# Editing a nanobody against a cupin domain

The surface covered by this nanobody, on a cupin domain-containing protein from Pseudomonadota, was made up of β-strands and their neighboring loops. The strands presented a glutamate beside a patch of methionine, leucine and valine, while the loops supplied a proline, a histidine and several charged side chains.

Target sequence: MALQHAQSGEIIRPLSAEPQAELRSQALVSTPSLEIMRLVLKAGHVVPSHAVAGPITIHCLQGVIEVQAEGRWQRLHNNELMYLAENAEHALQVIADTVTLVTIQRLPRGF

Starting nanobody: QVQLQESGGGLVQAGGSLTLSCAVSGLISSDYYMGWFRQAPGKEREFVAAIDWSDGRTYYTDSVKGRFTISRDNAKNTVFLQMNSLKPEDTAVYYCAADKGGSSSSFIFGVGDFYWGQGTQVTVSS

Predicted complex (target, then binder):
């Protein structure tokens, strides 16, 4: 059974969970050209360095994360966002429990 | 239907090596990410390594870089994890996973519509 992703025109509420459900990490939109993920991560969580072909945004909705990119670690607080160009290596550390959105513009592989 | 079956786990002394295999059936194209996660007792499942099935690009969590190598044999539809210089903290159940149509990020975070293997135990004695 496929995960539920938002359809075109539907409102996404990234900070809300179903009644009686805990908010969790989840793909919210997944199409051939666009991916939006909600990440729900506890303080101390570490994400290894990686890159994606297309540009991305990392948008901290709640909490505090640090992002390593362009040779340095930078802290994102509530409602702060970082843009990264295609193929930019980045890593994350969670400083305080976070809900973070990551939006990825997918580019065709092998270009 | 994609099915994944791991093998190669076992008990090994610290400093030793193991090779995990994941037999894969039902793959139709090479647009998958595949890889390995592990779960130690009392901990959440964590990303270990991934390979982009289409171009062979690999990704590793920092704690295994230089020690673990992910690879595949296309002719046998098999993904491997070579684990060298094993440490007691590598002790876990290792799971093979596939993510059709995802990204390196979605694989690393474990989000998306994954196919999972049943797991194989790796125990590293001190």
């Amino acid at each position: 059974m496929a995960l539920q992703h938002a359809q075109s025109g539907e409102i996404i509420r990234p900070l809300s969970a179903e009644p009686q459900a805990e908010l969790r990490s989840q793909a919210l939109v997944s199409t051939p050209s666009l991916e939006i993920m909600r990440l729900v991560l506890k303080a101390g969580h570490v994400v290894p360095s990686h890159a994606v072909a297309g540009p991305i945004t990392i948008h901290c909705l709640q909490g505090v994360i640090e992002v390593q990119a362009e040779g340095r670690w930078q802290r994102l607080h509530n409602n702060e966002l970082m843009y990264l160009a295609e193929n930019a290596e980045h890593a994350l550390q969670v400083i305080a429990d976070t809900v973070t959105l990551v939006t990825i513009q997918r580019l065709p592989r092998g270009f | 239907q994609v099915q994944l079956q791991e093998s190669g786990g076992g008990l090994v002394q610290a400093g030793g090596s193991l090779t995990l295999s994941c037999a894969v059936s039902g793959l139709i194209s090479s647009d998958y990410y595949m890889g390995w996660f592990r779960q130690a007792p009392g901990k959440e499942r964590e990303f270990v390594a991934a390979i982009d099935w289409s171009d062979g690009r690999t990704y590793y969590t920092d704690s295994v870089k230089g020690r673990f190598t992910i690879s595949r044999d296309n002719a046998k539809n098999t993904v491997f994890l070579q684990m060298n210089s094993l440490k007691p903290e590598d002790t876990a159940v290792y799971y093979c996973a596939a993510d059709k149509g995802g990204s390196s990020s979605s694989f690393i975070f474990g989000v998306g519509d994954f196919y999972w293997g049943q797991g194989t135990q790796v125990t590293v004695s001190s």

All structures and outcomes described here were computed, and no binding measurement supports them. Residues are numbered sequentially along each chain, without an antibody numbering scheme.

In the starting model, the binder's third complementarity-determining region (CDR3) made most of the contacts. Its glycine- and serine-rich stretch hydrogen-bonded to target E35, H50, A51 and R106, and its hydrophobic residues rested on target P48, M37, L39 and their neighbors. CDR1 and CDR2 reached target H50, E89 and R109. Each trial was compared with the parent, meaning the best design up to that point.

## Trial 1: R57K

R57K left predicted binding about the same and was not kept. Binder R57, in CDR2, had formed a salt bridge with target E89. Lysine preserved the positive charge but found no lasting partner, which suggested that the bridge contributed little.

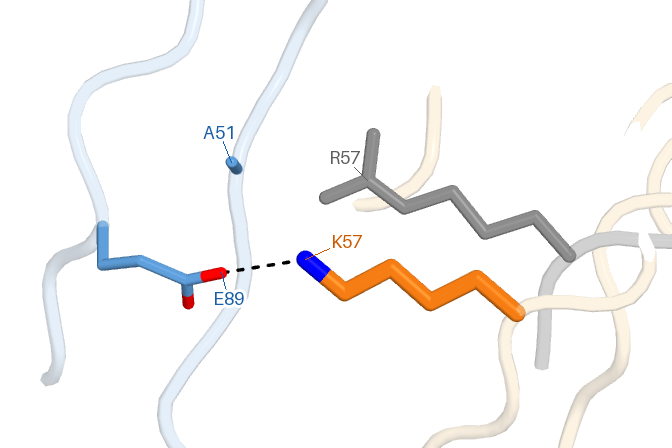
R57K near target A51 and E89, with the old side chain in gray, the new one in orange and target residues in blue. Dashes in these pictures mark polar contacts in a single prediction; some don't hold up in repeat predictions, and the text doesn't count them.

## Trial 2: S103Y

S103Y produced a large predicted loss. The hydroxyl of binder S103, in CDR3, had hydrogen-bonded to target E35, whereas the tyrosine variant could not be placed reliably on the target. Tyrosine also has a hydroxyl, but holds it at the end of a bulky ring, probably too far out to replace that of serine.

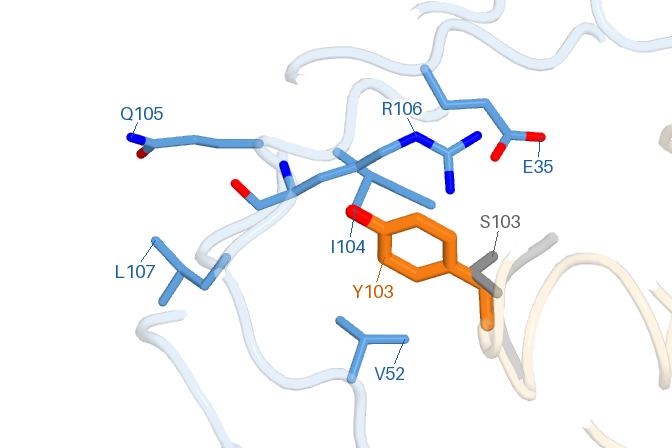
S103Y with target E35, V52, I104 and R106.

## Trial 3: R57K/V111P

The pair R57K/V111P came out far behind in the prediction. In the parent, binder R57 paired with target E89, and V111 of CDR3 lay against target S25, Q26 and M37. The variant had no dependable binding arrangement. Since R57K alone had been tolerated, proline was the likelier cause, perhaps because it restricted the backbone and removed an amide hydrogen.

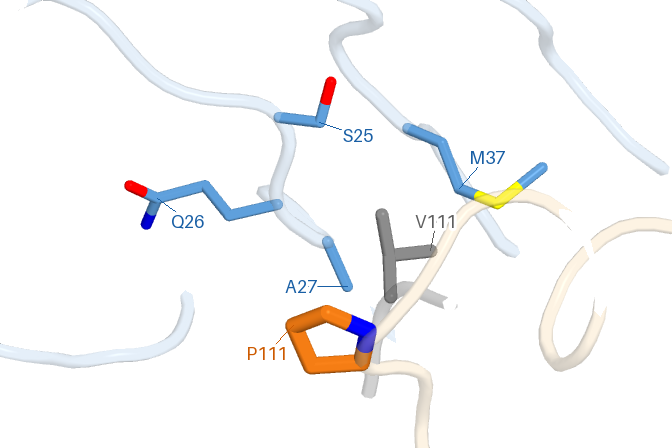
V111P beside target S25, Q26, A27 and M37.

## Trial 4: Y33E

Y33E was predicted to impair binding. Binder Y33, in CDR1, had rested against target R109, and an aromatic ring is a good partner for the flat, charged end of arginine. Glutamate offered an opposite charge in place of that surface, but the model was too uncertain to show what it did.

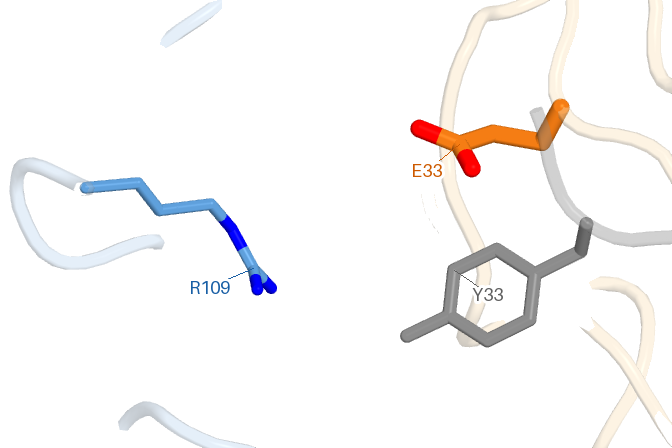
Y33E next to target R109.

## Trial 5: F109L

F109L outperformed the parent in silico and was carried forward. At this CDR3 position, phenylalanine had touched target L39 and V47, while leucine settled against target M37 and L39. The contact remained hydrophobic but moved along the patch, where a smaller, branched side chain may have fitted more easily than a rigid ring.

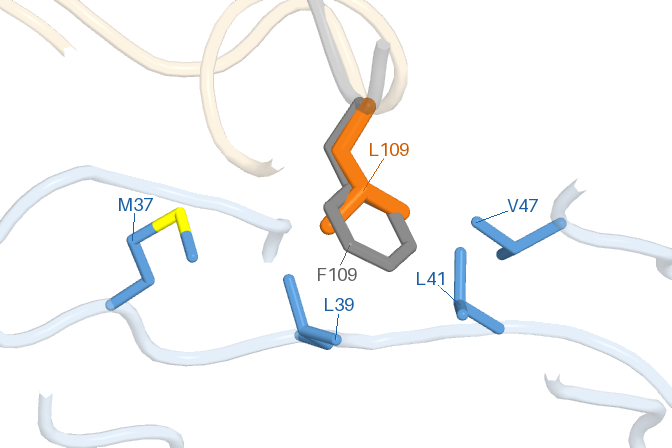
F109L among target M37, L39, L41 and V47.

## Trial 6: G101D/S103K

Together, G101D/S103K were expected to hurt binding badly. The backbone of binder G101 had hydrogen-bonded to target R106, and binder S103 to target E35. Although each new charge was opposite to that of the old partner, no credible complex emerged. The longer side chains may have lacked room, but their effects could not be separated.

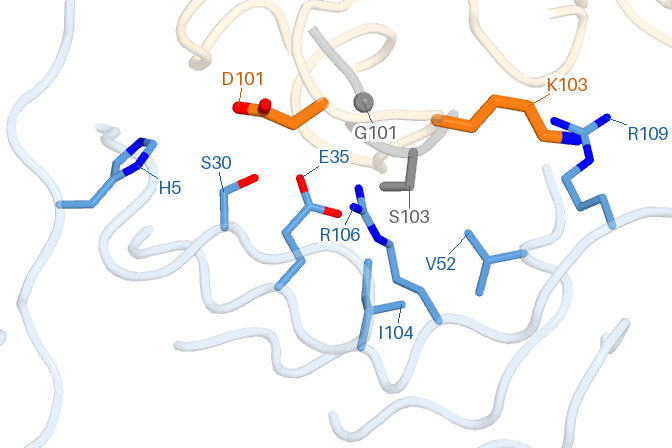
G101D/S103K laid onto the parent's pose, near target S30, E35, I104 and R106.

## Trial 7: Y32A/S104I

Y32A/S104I gave a predicted gain, and both edits entered the parent. Binder Y32 had made no persistent contact, and alanine only grazed target R109, but neighboring binder D31 gained a backbone hydrogen bond to that arginine. At binder position 104, isoleucine kept serine's packing against target H50 while giving up its hydrogen bond to the backbone of target A51. Either a better-seated CDR1 or more nonpolar surface against the histidine could have accounted for the gain.

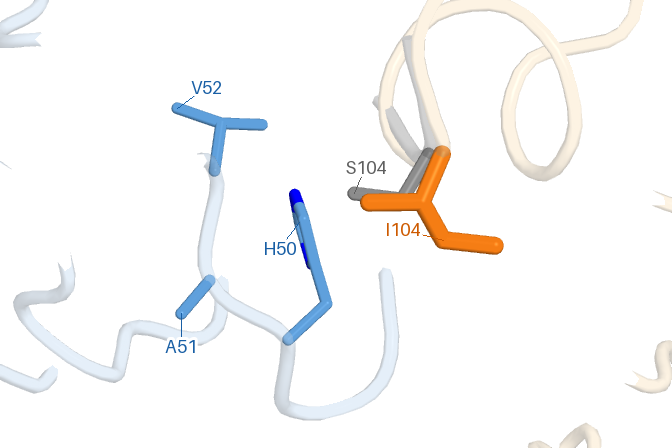
S104I alongside target H50, A51 and V52.

## Trial 8: D31N

D31N made no appreciable difference to the prediction and was set aside. Binder D31 had lain against target R109 and hydrogen-bonded to it through the backbone, whereas asparagine only brushed it. Neither the negative charge nor the close contact appeared essential.

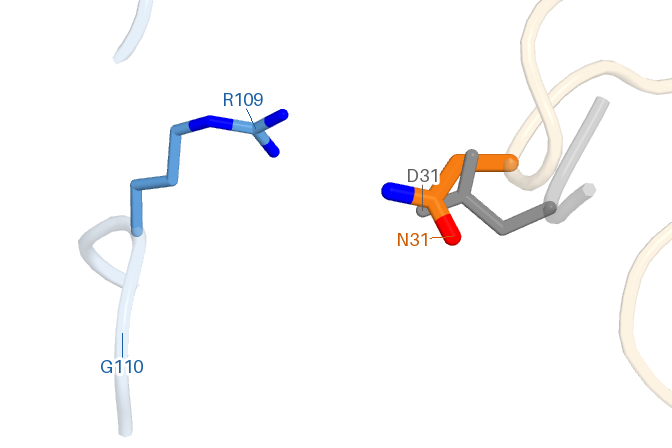
D31N near target R109 and G110.

## Trial 9: Y59K/S103V

With Y59K/S103V, the design underperformed in silico. Lysine at binder position 59 still leaned on target H50, as tyrosine had. Valine at position 103 exchanged the hydrogen bond to target E35 for packing against target I104 and R106. Binder S106 also lost its bond to E35, and binder R57 its bridge to target E89. Weaker engagement of E35 was a plausible cause, although neither edit was tested alone.

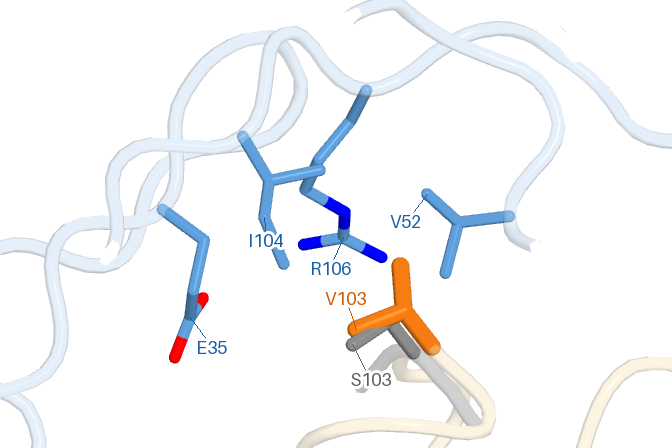
S103V with target E35, V52, I104 and R106.

## Trial 10: G101W

G101W came out behind in the prediction. Where binder G101 had made a backbone hydrogen bond to target R106, tryptophan hydrogen-bonded to target S30 and lay against T31, P32 and R106. The added contacts did not explain the loss. Glycine can adopt backbone angles that other residues resist, and the loop may have needed that freedom to meet the arginine.

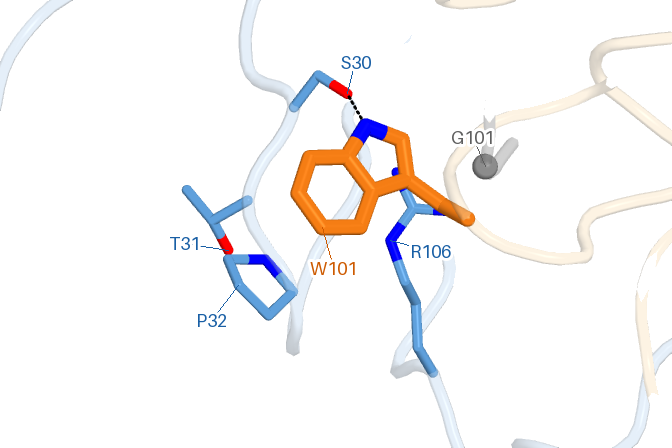
G101W beside target S30, T31, P32 and R106.

## Trial 11: V111A

V111A was about level with the parent in silico and was not adopted. Like valine, alanine touched target S25, Q26 and M37, and it added a hydrogen bond between its backbone and that of target A27. Elsewhere, binder E44 and S106 gained contacts with target H45 and M37, respectively, while binder D31, R57 and Y59 lost contacts. These changes may have offset one another.

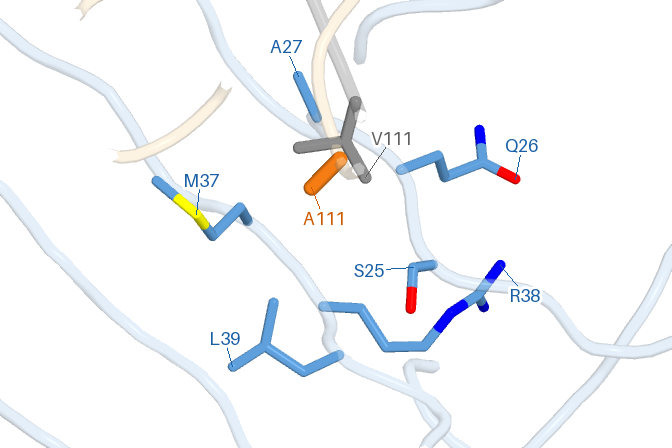
V111A with target S25, Q26, A27 and M37.

## Trial 12: R57L

Predicted binding was essentially unchanged by R57L, so the parent stayed. Leucine gave up the salt bridge from binder R57 to target E89 and made no stable contact in return. As with lysine, the result implied that the bridge was dispensable, as ion pairs exposed to water often are.

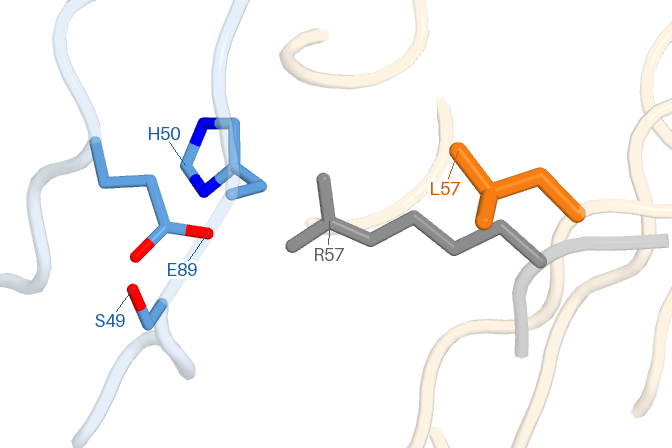
R57L near target S49, H50 and E89.

## Trial 13: F114D

F114D was predicted to improve binding and became part of the parent. Neither phenylalanine nor aspartate at this CDR3 position made sustained contact with the target, so direct contacts offered no explanation. However, binder R57 gained a hydrogen bond to the backbone of target S49, and the backbone of binder S103 gained one to target E35. The edit may have acted indirectly on how the loops sat.

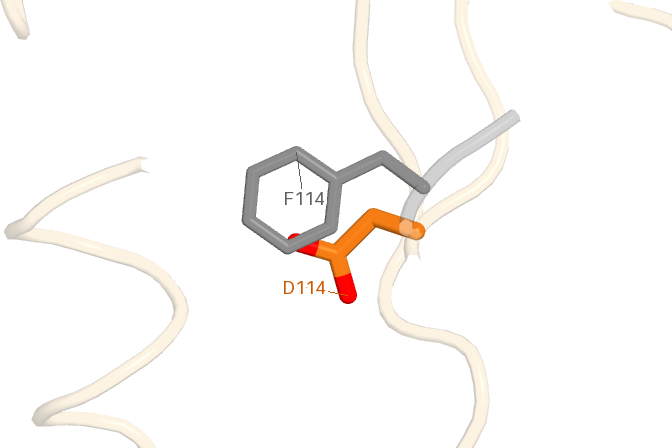
F114D, with no target residue close enough to be drawn.

## Trial 14: Y33E/S103G

Y33E/S103G led to a predicted loss. Binder E33 replaced tyrosine's packing against target R109 with a salt bridge, while binder G103 lost serine's hold on target E35. Hydrogen bonds from binder G101, S105 and S106 to target R106, H50 and E35, respectively, also disappeared. Glycine may have loosened the whole stretch, but Y33E had been unfavorable alone and could have shared the blame.

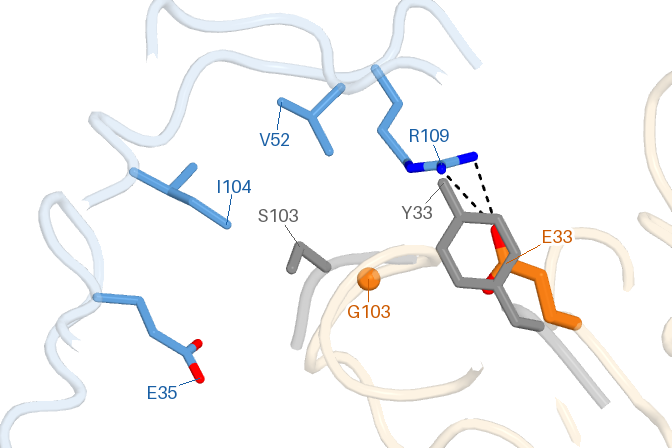
Y33E/S103G with target E35, V52, I104 and R109.

## Trial 15: S106Y

S106Y underperformed in silico by a wide margin. Binder S106 had hydrogen-bonded to target E35, whereas tyrosine lodged against target M37, V52, V102 and I104, and the nanobody shifted. New contacts appeared, including binder D113 against target H5, but binder R57 let go of target S49 and E89, and binder Y59 left target H50. Making room for the ring apparently cost more than its packing returned.

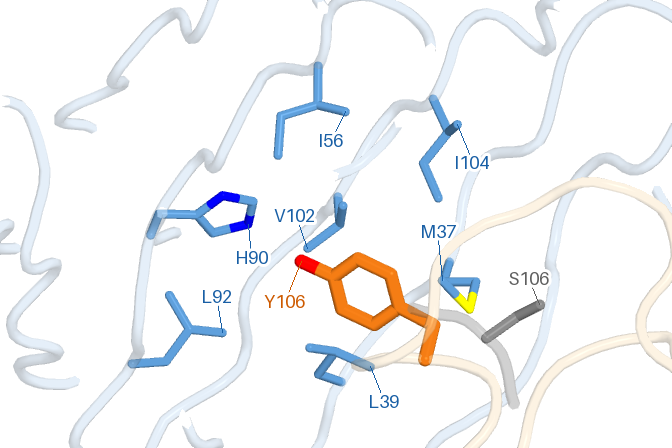
S106Y among target M37, L39, V102 and I104.

## Trial 16: S103M

S103M was expected to hurt binding. Methionine lay against target E35, I104 and R106, but the side-chain and backbone hydrogen bonds from binder S103 to E35 were gone, as was that from binder S106. This single edit echoed the valine variant and suggested that nonpolar packing was a poor substitute for hydrogen bonding to the carboxylate.

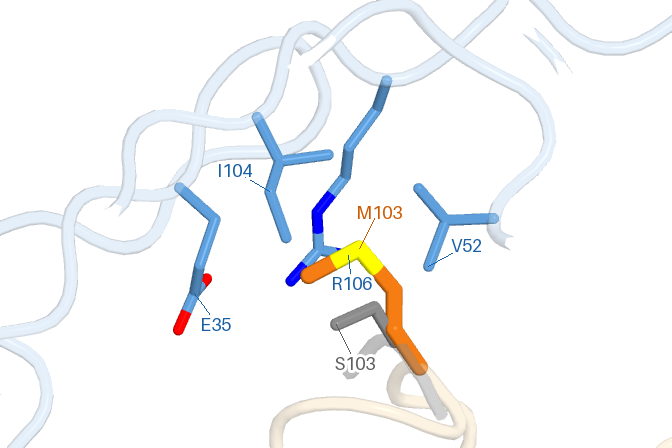
S103M beside target E35, V52, I104 and R106.

## Trial 17: D31Y/V111R

D31Y/V111R was predicted to impair binding severely. Binder D31 had engaged target R109, and binder V111 had covered target S25, Q26 and M37, but the variant's placement was too doubtful to assign contacts. A long, charged arginine may have been unsuited to a site that accepted valine and alanine, although a contribution from the tyrosine could not be excluded.

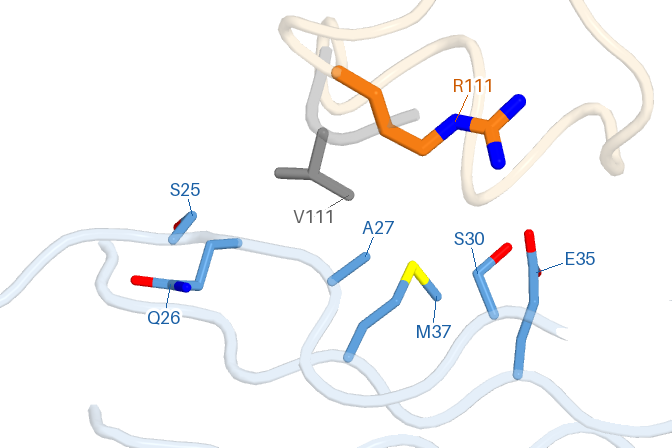
V111R laid onto the parent's pose, near target S25, Q26, A27 and M37.

## Trial 18: S105Y

S105Y fell far behind the parent in the prediction. Binder S105 had hydrogen-bonded to target H50, while tyrosine pressed against target M37, H50, H90, L92, V102 and I104. Target E35 lost its bonds to binder S106 and the S103 backbone, and target R109 lost one to binder S54. Extensive packing again seemed unable to repay a disturbed polar network.

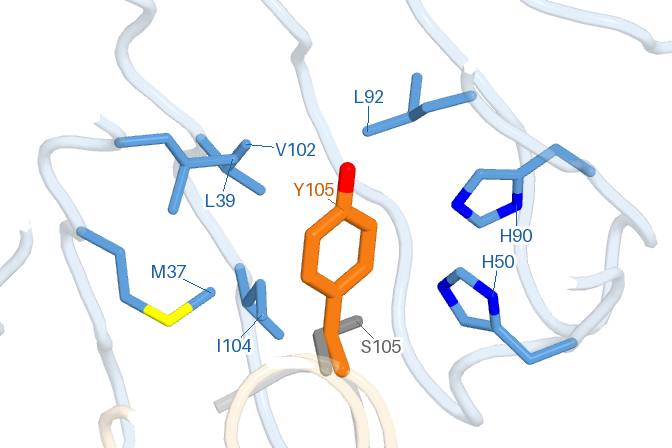
S105Y among target M37, H50, H90, L92, V102 and I104.

## Trial 19: D31N

D31N, now in a parent carrying F114D, was neutral in the prediction and was not retained. Asparagine kept the backbone hydrogen bond to target R109 but not aspartate's packing against it. The backbone bond from binder S103 to target E35 also lapsed, evidently at little cost.

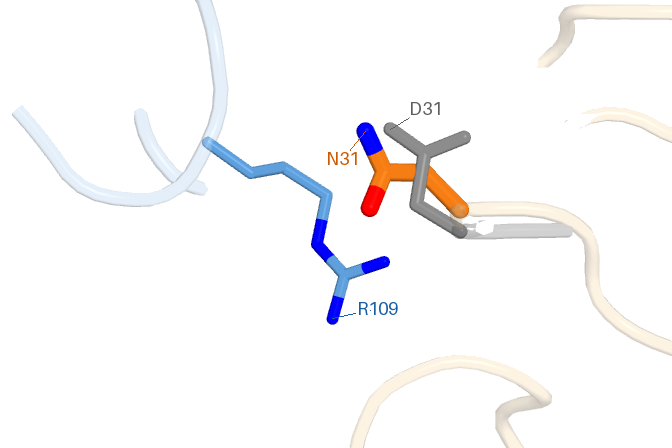
D31N next to target R109.

## The combined edits: Y32A/S104I/F109L/F114D

The best design overall carried Y32A/S104I/F109L/F114D. It far outperformed the starting nanobody in silico, although its interface was modelled with only moderate confidence.

Final nanobody: QVQLQESGGGLVQAGGSLTLSCAVSGLISSDAYMGWFRQAPGKEREFVAAIDWSDGRTYYTDSVKGRFTISRDNAKNTVFLQMNSLKPEDTAVYYCAADKGGSISSFILGVGDDYWGQGTQVTVSS

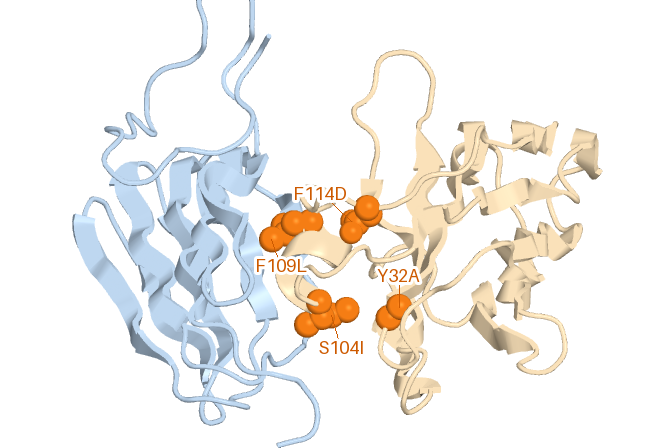
The final complex, with the target in pale blue, the binder in pale orange and the side chains that differ from the start as orange spheres.

## What this target wants from a binder

The predictions favored small residues at the center of CDR3: binder S103 and S106 hydrogen-bonding to target E35, binder S105 to target H50, and the backbone of binder G101 to target R106. Around them, they favored aliphatic side chains, with binder I104 on target H50, leucine rather than phenylalanine at binder position 109 on target M37 and L39, and valine or alanine at binder position 111. The isoleucine was tested only together with Y32A.

Target R109 was held by binder Y33, preferred over glutamate, along with D31, D52 and S54. Binder F47 and I108 covered target P48 but were never varied. The charges at binder positions 31 and 57 appeared optional, while aspartate at position 114 was expected to help without a direct contact.

The predictions disfavored variants with proline or arginine at binder position 111 and, most consistently, those with larger side chains at positions 101, 103, 105 or 106. Even where such residues gained packing, the designs that kept the glycine, the serines and their hydrogen bonds came out ahead in silico.